# Side-chain changes in a minibinder against a Bacteroidota four helix bundle protein

The target is a four helix bundle protein from Bacteroidota.

Target sequence: MQIAKATNLILGNLSPSEKFGLISQISRCAISVPSNIAEGSSRYSNKEFAHFLSIALGSLFELKTQLLLSIELGLIKADLEDLLSSIIQLEKKISTFKKTLL

Starting minibinder: MPPSEEDESEDEKFEKLLKKTIKLIKKAIKISGRFIKLLMKASEDDKDKDKKKKERRAKAIFEFIMELYEFIVEFA

The predicted pose of the binder on its target:
């Protein structure tokens, strides 16, 4: 992280491109989850399906991280506790299902 | 154009995008969770024949693809 970016984060004053960039990343992570589950489900091999489920889990972790960062930076002021809990629950469901494929 | 009006307009644009993004996240989590639940149920019953298991899995995949298509159309 550049010194200029760290200073802006400390002041709580992101540029418009940085704000919209974070939201764009969040949207991509969110779309990636069902997309990777769909791709894996089309594969013949359980091993390949499990691989795509691992990619979906990575997207969920990244999504959760970006949401928490956005809250810490003051970009998101809405209460996201229920949403974050839903992400954690989905991580557990995918992990459990993935184990049945291996 | 006045700076205060542009700042308010960008704040309004950001909040609108944020609300849409939160809706997108909620929908993605919901359809993914339902699909995983259906797949787990389809695989779970030891009493079912292999043909019935294959049929339930195929139905779950079809329903998920239809939901995913609707999701993409909604947020395109």
């Amino acid at each position: 992280m550049q010194i200029a970016k760290a200073t802006n984060l400390i002041l709580g004053n992101l540029s418009p491109s940085e704000k919209f960039g974070l939201i764009s990343q969040i949207s991509r992570c969110a779309i990636s989850v069902p997309s990777n589950i769909a791709e894996g489900s089309s594969r013949y091999s359980n091993k390949e399906f499990a691989h795509f489920l691992s990619i979906a889990l990575g997207s969920l972790f990244e999504l959760k991280t970006q949401l928490l960062l956005s809250i810490e930076l003051g970009l998101i002021k809405a209460d996201l506790e229920d949403l974050l809990s839903s992400i954690i629950q989905l991580e557990k469901k995918i992990s459990t299902f993935k184990k049945t494929l291996l | 154009m006045p700076p205060s009006e542009e700042d308010e307009s960008e704040d309004e644009k950001f909040e609108k995008l944020l609300k849409k993004t939160i809706k997108l996240i909620k929908k993605a989590i919901k359809i993914s969770g339902r699909f995983i639940k259906l797949l787990m149920k389809a695989s779970e019953d030891d009493k079912d024949k292999d043909k019935k298991k294959k049929e339930r899995r195929a139905k779950a995949i079809f329903e998920f693809i239809m939901e995913l298509y609707e999701f993409i159309v909604e947020f395109a």

All structures and binding effects described here were computed, and none was measured in an experiment.

## 1. I22->V

I22->V left predicted affinity about the same. In the binder's first helix, I22 only grazed target L80, and the shorter valine brushed L80 and L83. Such light contact probably made the missing carbon unimportant. The starting design remained the baseline.

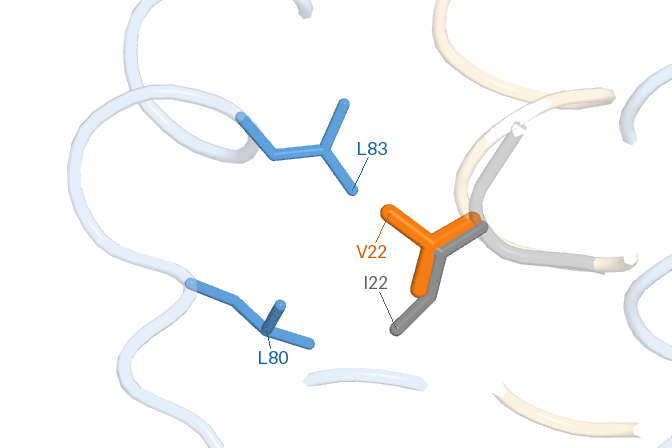
Binder I22->V near target L80 and L83, with the old side chain in gray, the new one in orange and target residues in blue. The close-ups each come from a single predicted structure, whose polar contacts are dashed; the text follows the consensus of the predictions, so the two can differ.

## 2. F14->Y

F14->Y ranked level with the baseline and was not kept. The first-helix phenylalanine lay against target K19, F20, I23 and L75. Tyrosine preserved those contacts and added a hydrogen bond to the L75 backbone, which may only have repaid the cost of taking its hydroxyl out of water.

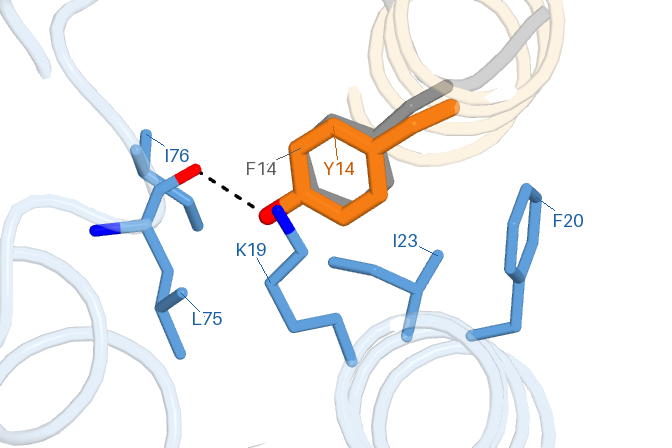
Binder F14->Y with target K19, F20, I23, L75 and I76.

## 3. E10->Y

E10->Y made no real difference to the modelled interaction. Early in the first helix, glutamate and tyrosine both rested on target P16. Aromatic rings often stack well on proline, but this one found no further partner, and E10 stayed.

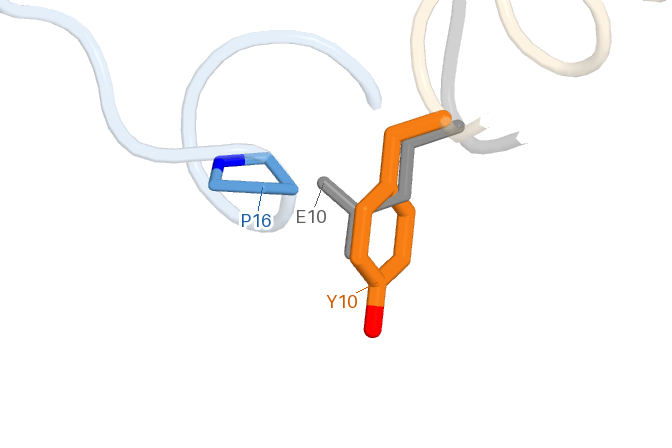
Binder E10->Y beside target P16.

## 4. L68->F

L68->F was predicted to stabilize the complex. From the binder's second helix, leucine had touched target P34, whereas phenylalanine reached S35 as well. The broad ring probably covered this stretch of small target side chains more fully. This variant became the baseline.

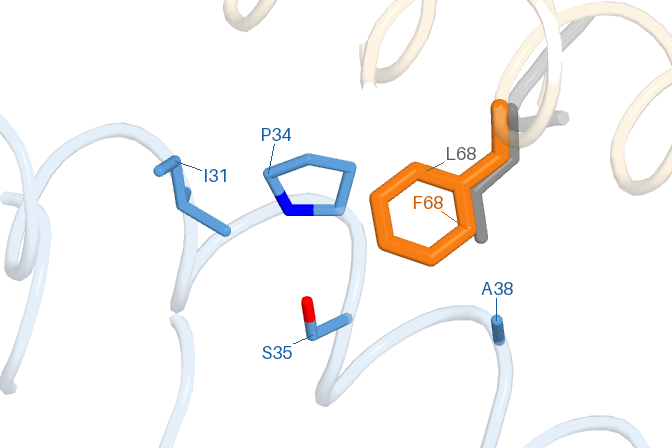
Binder L68->F with target I31, P34, S35 and A38.

## 5. S32->Q

S32->Q ranked far lower and was discarded. The small first-helix serine had sat against target L90. With glutamine, the complex could not be modelled reliably, so there were no new contacts to interpret. A long polar side chain plausibly had neither room nor hydrogen-bond partners on this nonpolar surface.

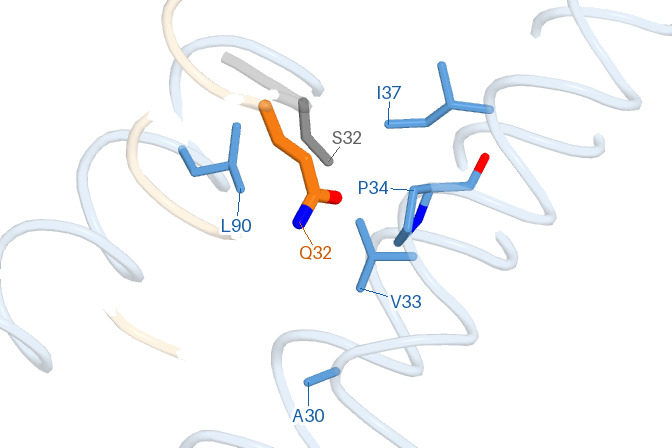
Binder S32->Q with target A30, V33, P34, I37 and L90.

## 6. L18->D

L18->D decreased predicted affinity. The first-helix leucine had made a hydrophobic contact with target I76. Aspartate still touched I76 and formed a hydrogen bond to the backbone of target K77, but binder L17 lost target I23. The new bond apparently could not make up for placing a charge against nonpolar surface, and L18 was retained.

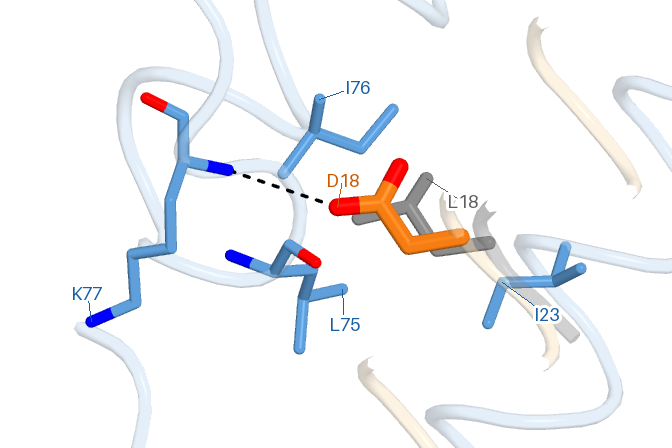
Binder L18->D with target I23, L75, I76 and K77.

## 7. I65->N

I65->N was computed to be neutral and was not adopted. On the second helix, isoleucine had only skimmed target A38, and asparagine was similarly loose against A38 and S41. There seemed to be little hydrophobic contact to lose.

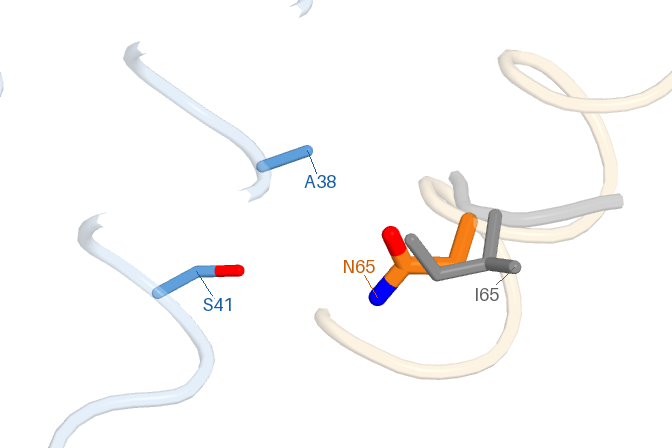
Binder I65->N near target A38 and S41.

## 8. L24->D

L24->D weakened the modelled interaction, so the leucine stayed. It had leaned from the first helix onto target S27 and I31, while aspartate held no lasting contact. Binder F75 picked up those same target residues, but binder I25 lost target L67. The short, charged side chain was probably a poor replacement for nonpolar cover over I31.

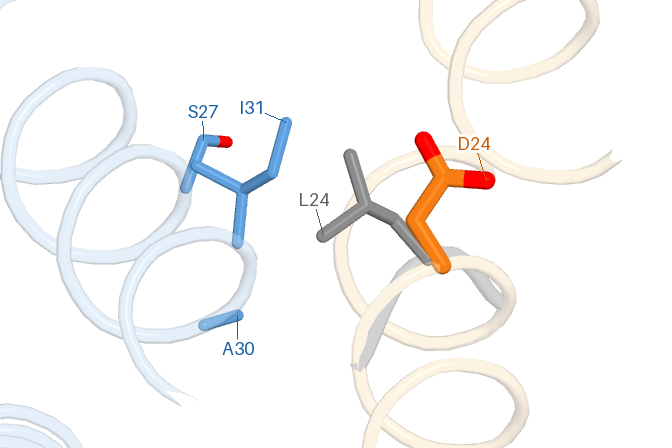
Binder L24->D with target S27, A30 and I31.

## 9. F14->V

F14->V neither raised nor lowered the ranking appreciably. Valine kept target K19 and F20 but gave up I23 and L75, while binder L18 gained contact with I23. That compensation may explain why the ring was dispensable. The baseline kept F14.

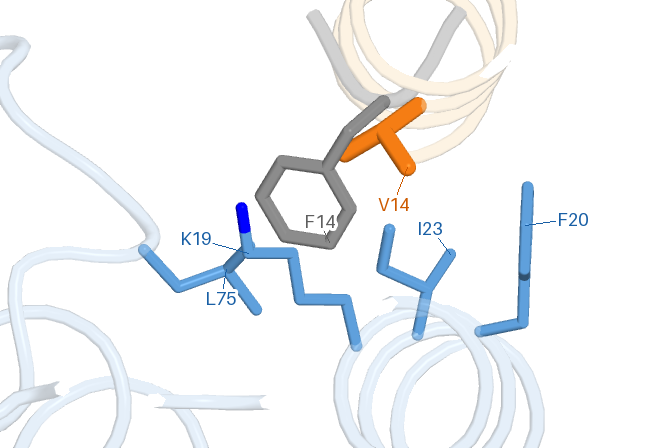
Binder F14->V with target K19, F20, I23 and L75.

## 10. A28->D

A28->D was computed to be unfavorable and was dropped. Aspartate met target A30 and P34 from the first helix, just as alanine had, but neither can pair with a charge. Binder L24 lost target I31, and binder I25 lost target I26 and L67. Binder K26 and L39 gained contacts with target L83 and S41, respectively. The pattern suggested that a larger, charged group had displaced the surrounding packing.

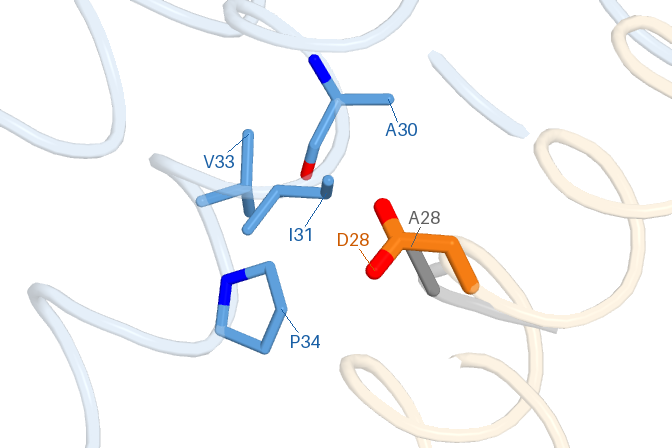
Binder A28->D with target A30, I31, V33 and P34.

## 11. F64->W

F64->W left predicted affinity essentially unchanged. Both rings, on the second helix, lay over target P34 and A38. The larger indole fitted but reached nothing new, and F64 remained.

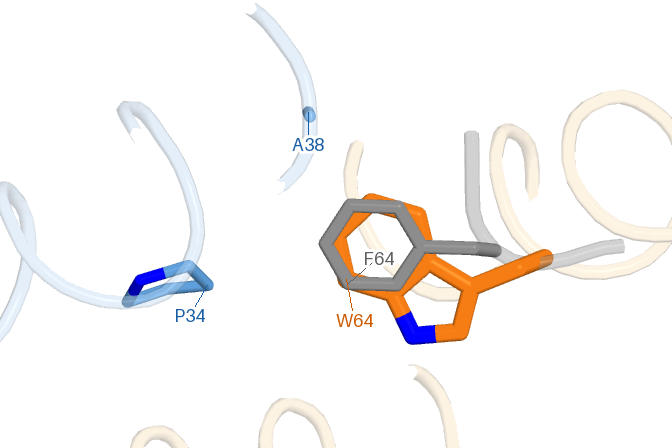
Binder F64->W against target P34 and A38.

## 12. I65->E

I65->E ranked alongside the baseline without replacing it. The faint contact with target A38 disappeared, and binder K13 separately picked up target F20. As with asparagine, the tolerance suggested an exposed position where a polar group could stay in water.

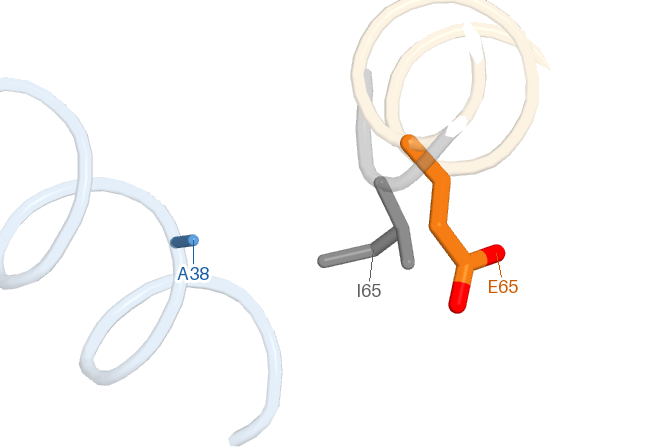
Binder I65->E near target A38.

## 13. I36->L

I36->L was predicted to destabilize the complex and was rejected. Late in the first helix, isoleucine had fitted among target I37, K93, I94 and F97. Leucine missed I37, and binder L39 exchanged target F49 for S41. Since these side chains are isomers, shape was the likely cause: isoleucine branches closer to the backbone.

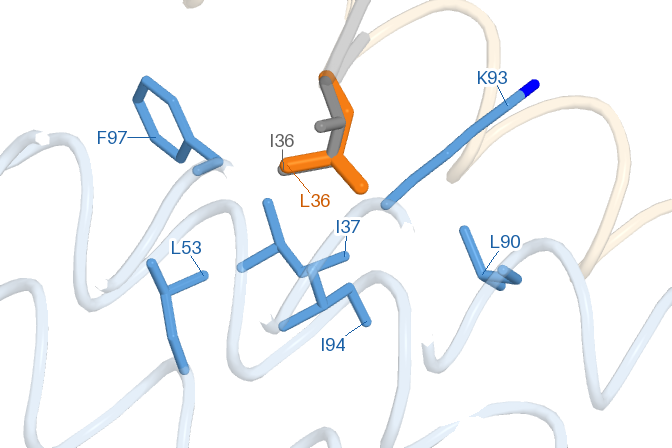
Binder I36->L with target I37, L53, L90, K93, I94 and F97.

## 14. F35->W

F35->W ranked lower, leaving the baseline as it was. The first-helix phenylalanine had contacted target I37 and S41. Tryptophan kept I37 but shifted onto P34 and A38, both of which binder F64 then lost. The bigger ring appeared to compete with its neighbor for surface that was already covered.

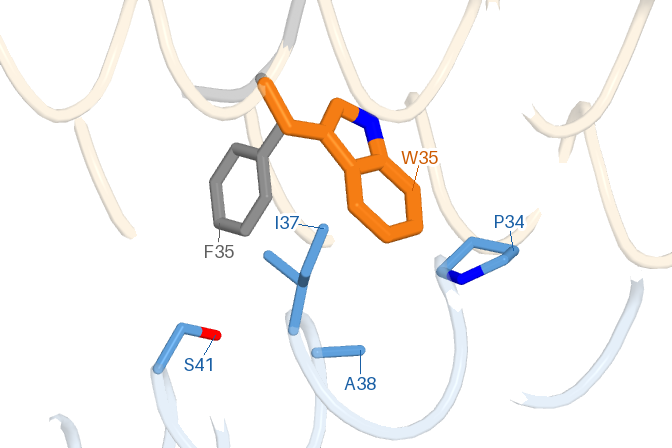
Binder F35->W with target P34, I37, A38 and S41.

## 15. S32->T

S32->T increased predicted affinity. Threonine kept serine's contact with target L90 and added V33 and I37. Its extra methyl group probably filled a small hydrophobic gap, one too tight or too nonpolar for glutamine. The new baseline carried both F68 and T32.

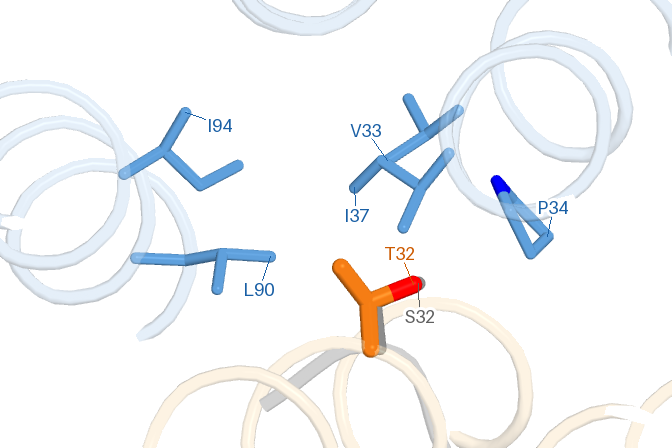
Binder S32->T with target V33, P34, I37, L90 and I94.

## 16. L17->I

L17->I had no clear effect on the modelled interaction and was not carried forward. The first-helix leucine touched target F20 and I23, and isoleucine only F20. Branching seemed to matter less here than at binder position 36, perhaps because binder F14 and T21 also lay near I23.

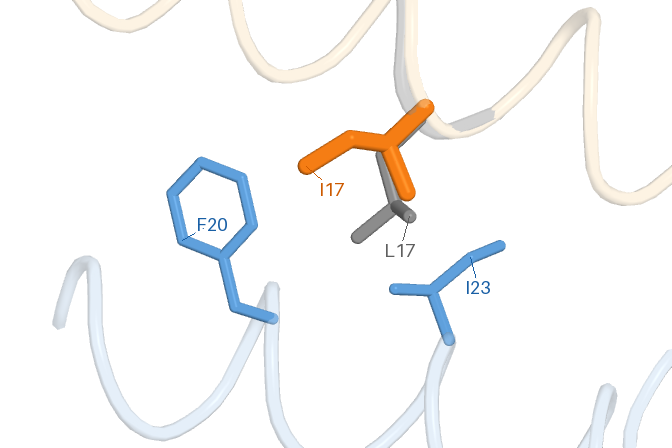
Binder L17->I with target F20 and I23.

## 17. A28->L

A28->L sharply decreased predicted affinity, and alanine was retained. Leucine lay on target A30 and I31 instead of P34. Binder L24 lost both A30 and I31, and binder T21 lost its hydrogen bond to target S27. New contacts from binder K26, T32 and F35 did not compensate. With both aspartate and leucine disrupting nearby packing, lack of space was the likeliest shared explanation.

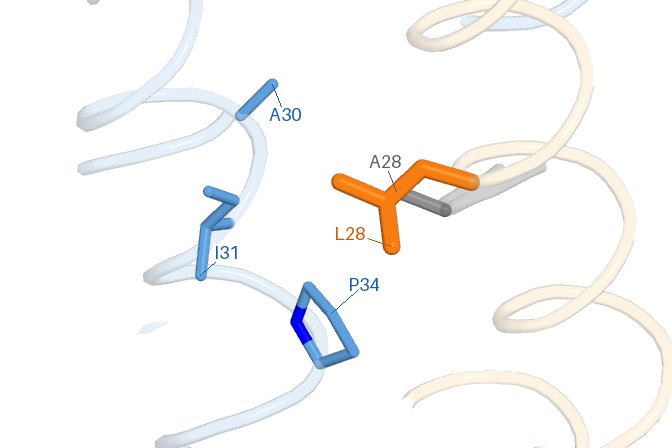
Binder A28->L with target A30, I31 and P34.

## 18. I25->V

I25->V ranked about the same, so I25 stayed. The first-helix isoleucine reached target L63, L67 and L83, and valine traded L67 for A30. Binder K26 also gained target L83, and binder A28 gained target A30. Small adjustments apparently accommodated a shorter side chain that was still branched and nonpolar.

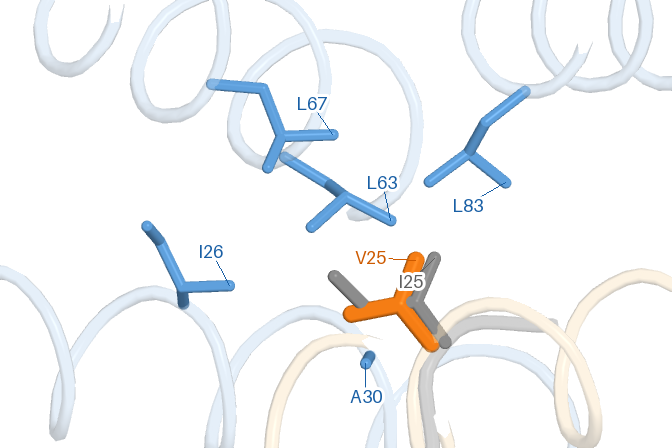
Binder I25->V with target I26, A30, L63, L67 and L83.

## 19. E10->W

E10->W was computed to be neither favorable nor unfavorable and was not kept. In this baseline, glutamate only brushed target F20, whereas tryptophan rested on P16 and F20. The contacts did not explain why this brought no gain, though the result matched that for tyrosine.

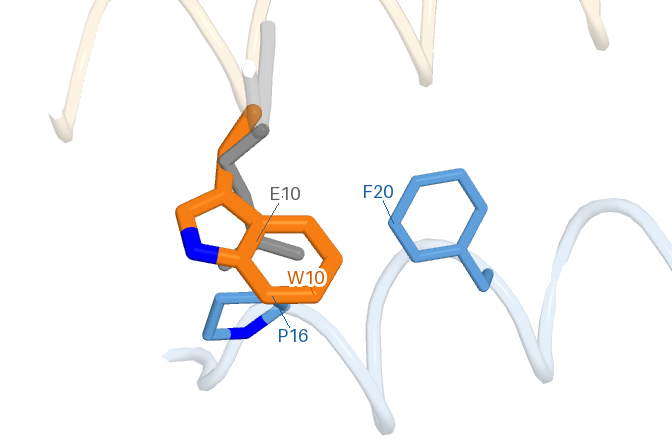
Binder E10->W with target P16 and F20.

## The final design and what the target favors

The best design carried S32->T + L68->F and ranked higher than the start, with a confidently predicted interface.

Final sequence: MPPSEEDESEDEKFEKLLKKTIKLIKKAIKITGRFIKLLMKASEDDKDKDKKKKERRAKAIFEFIMEFYEFIVEFA

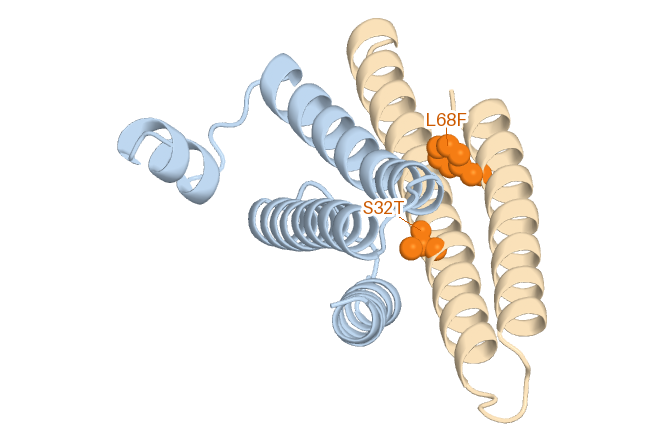
The final complex, with the target in pale blue, the binder in pale orange and the changed side chains, T32 and F68, as orange spheres.

The predictions favored a mostly hydrophobic interface with close control of size near target A30 through A38. Binder position 28 did best as alanine, and position 32 as a compact threonine against target V33, I37 and L90. Position 35 preferred phenylalanine to tryptophan, and position 36 preferred isoleucine to leucine beside target I94 and F97. Leucines at binder positions 18 and 24 supplied nonpolar cover for target I76 and I31. On the second helix, aromatic rings suited the surface around target P34, with phenylalanine favored at 68 and either phenylalanine or tryptophan accepted at 64.

Binder I29, L39, M40 and F71 also made hydrophobic contacts, and T21 and R57 formed hydrogen bonds to target S27 and N46, but none was varied. Binder positions 14, 17, 22 and 25 tolerated the substitutions tried, all largely nonpolar, while 10 and 65 accepted both charged and hydrophobic residues.

The predictions argued against aspartate at binder positions 18, 24 and 28, long side chains at 28 and 32, and added bulk that takes over a neighbor's contacts. They favored modest enlargements that reached more target surface while leaving the surrounding packing intact.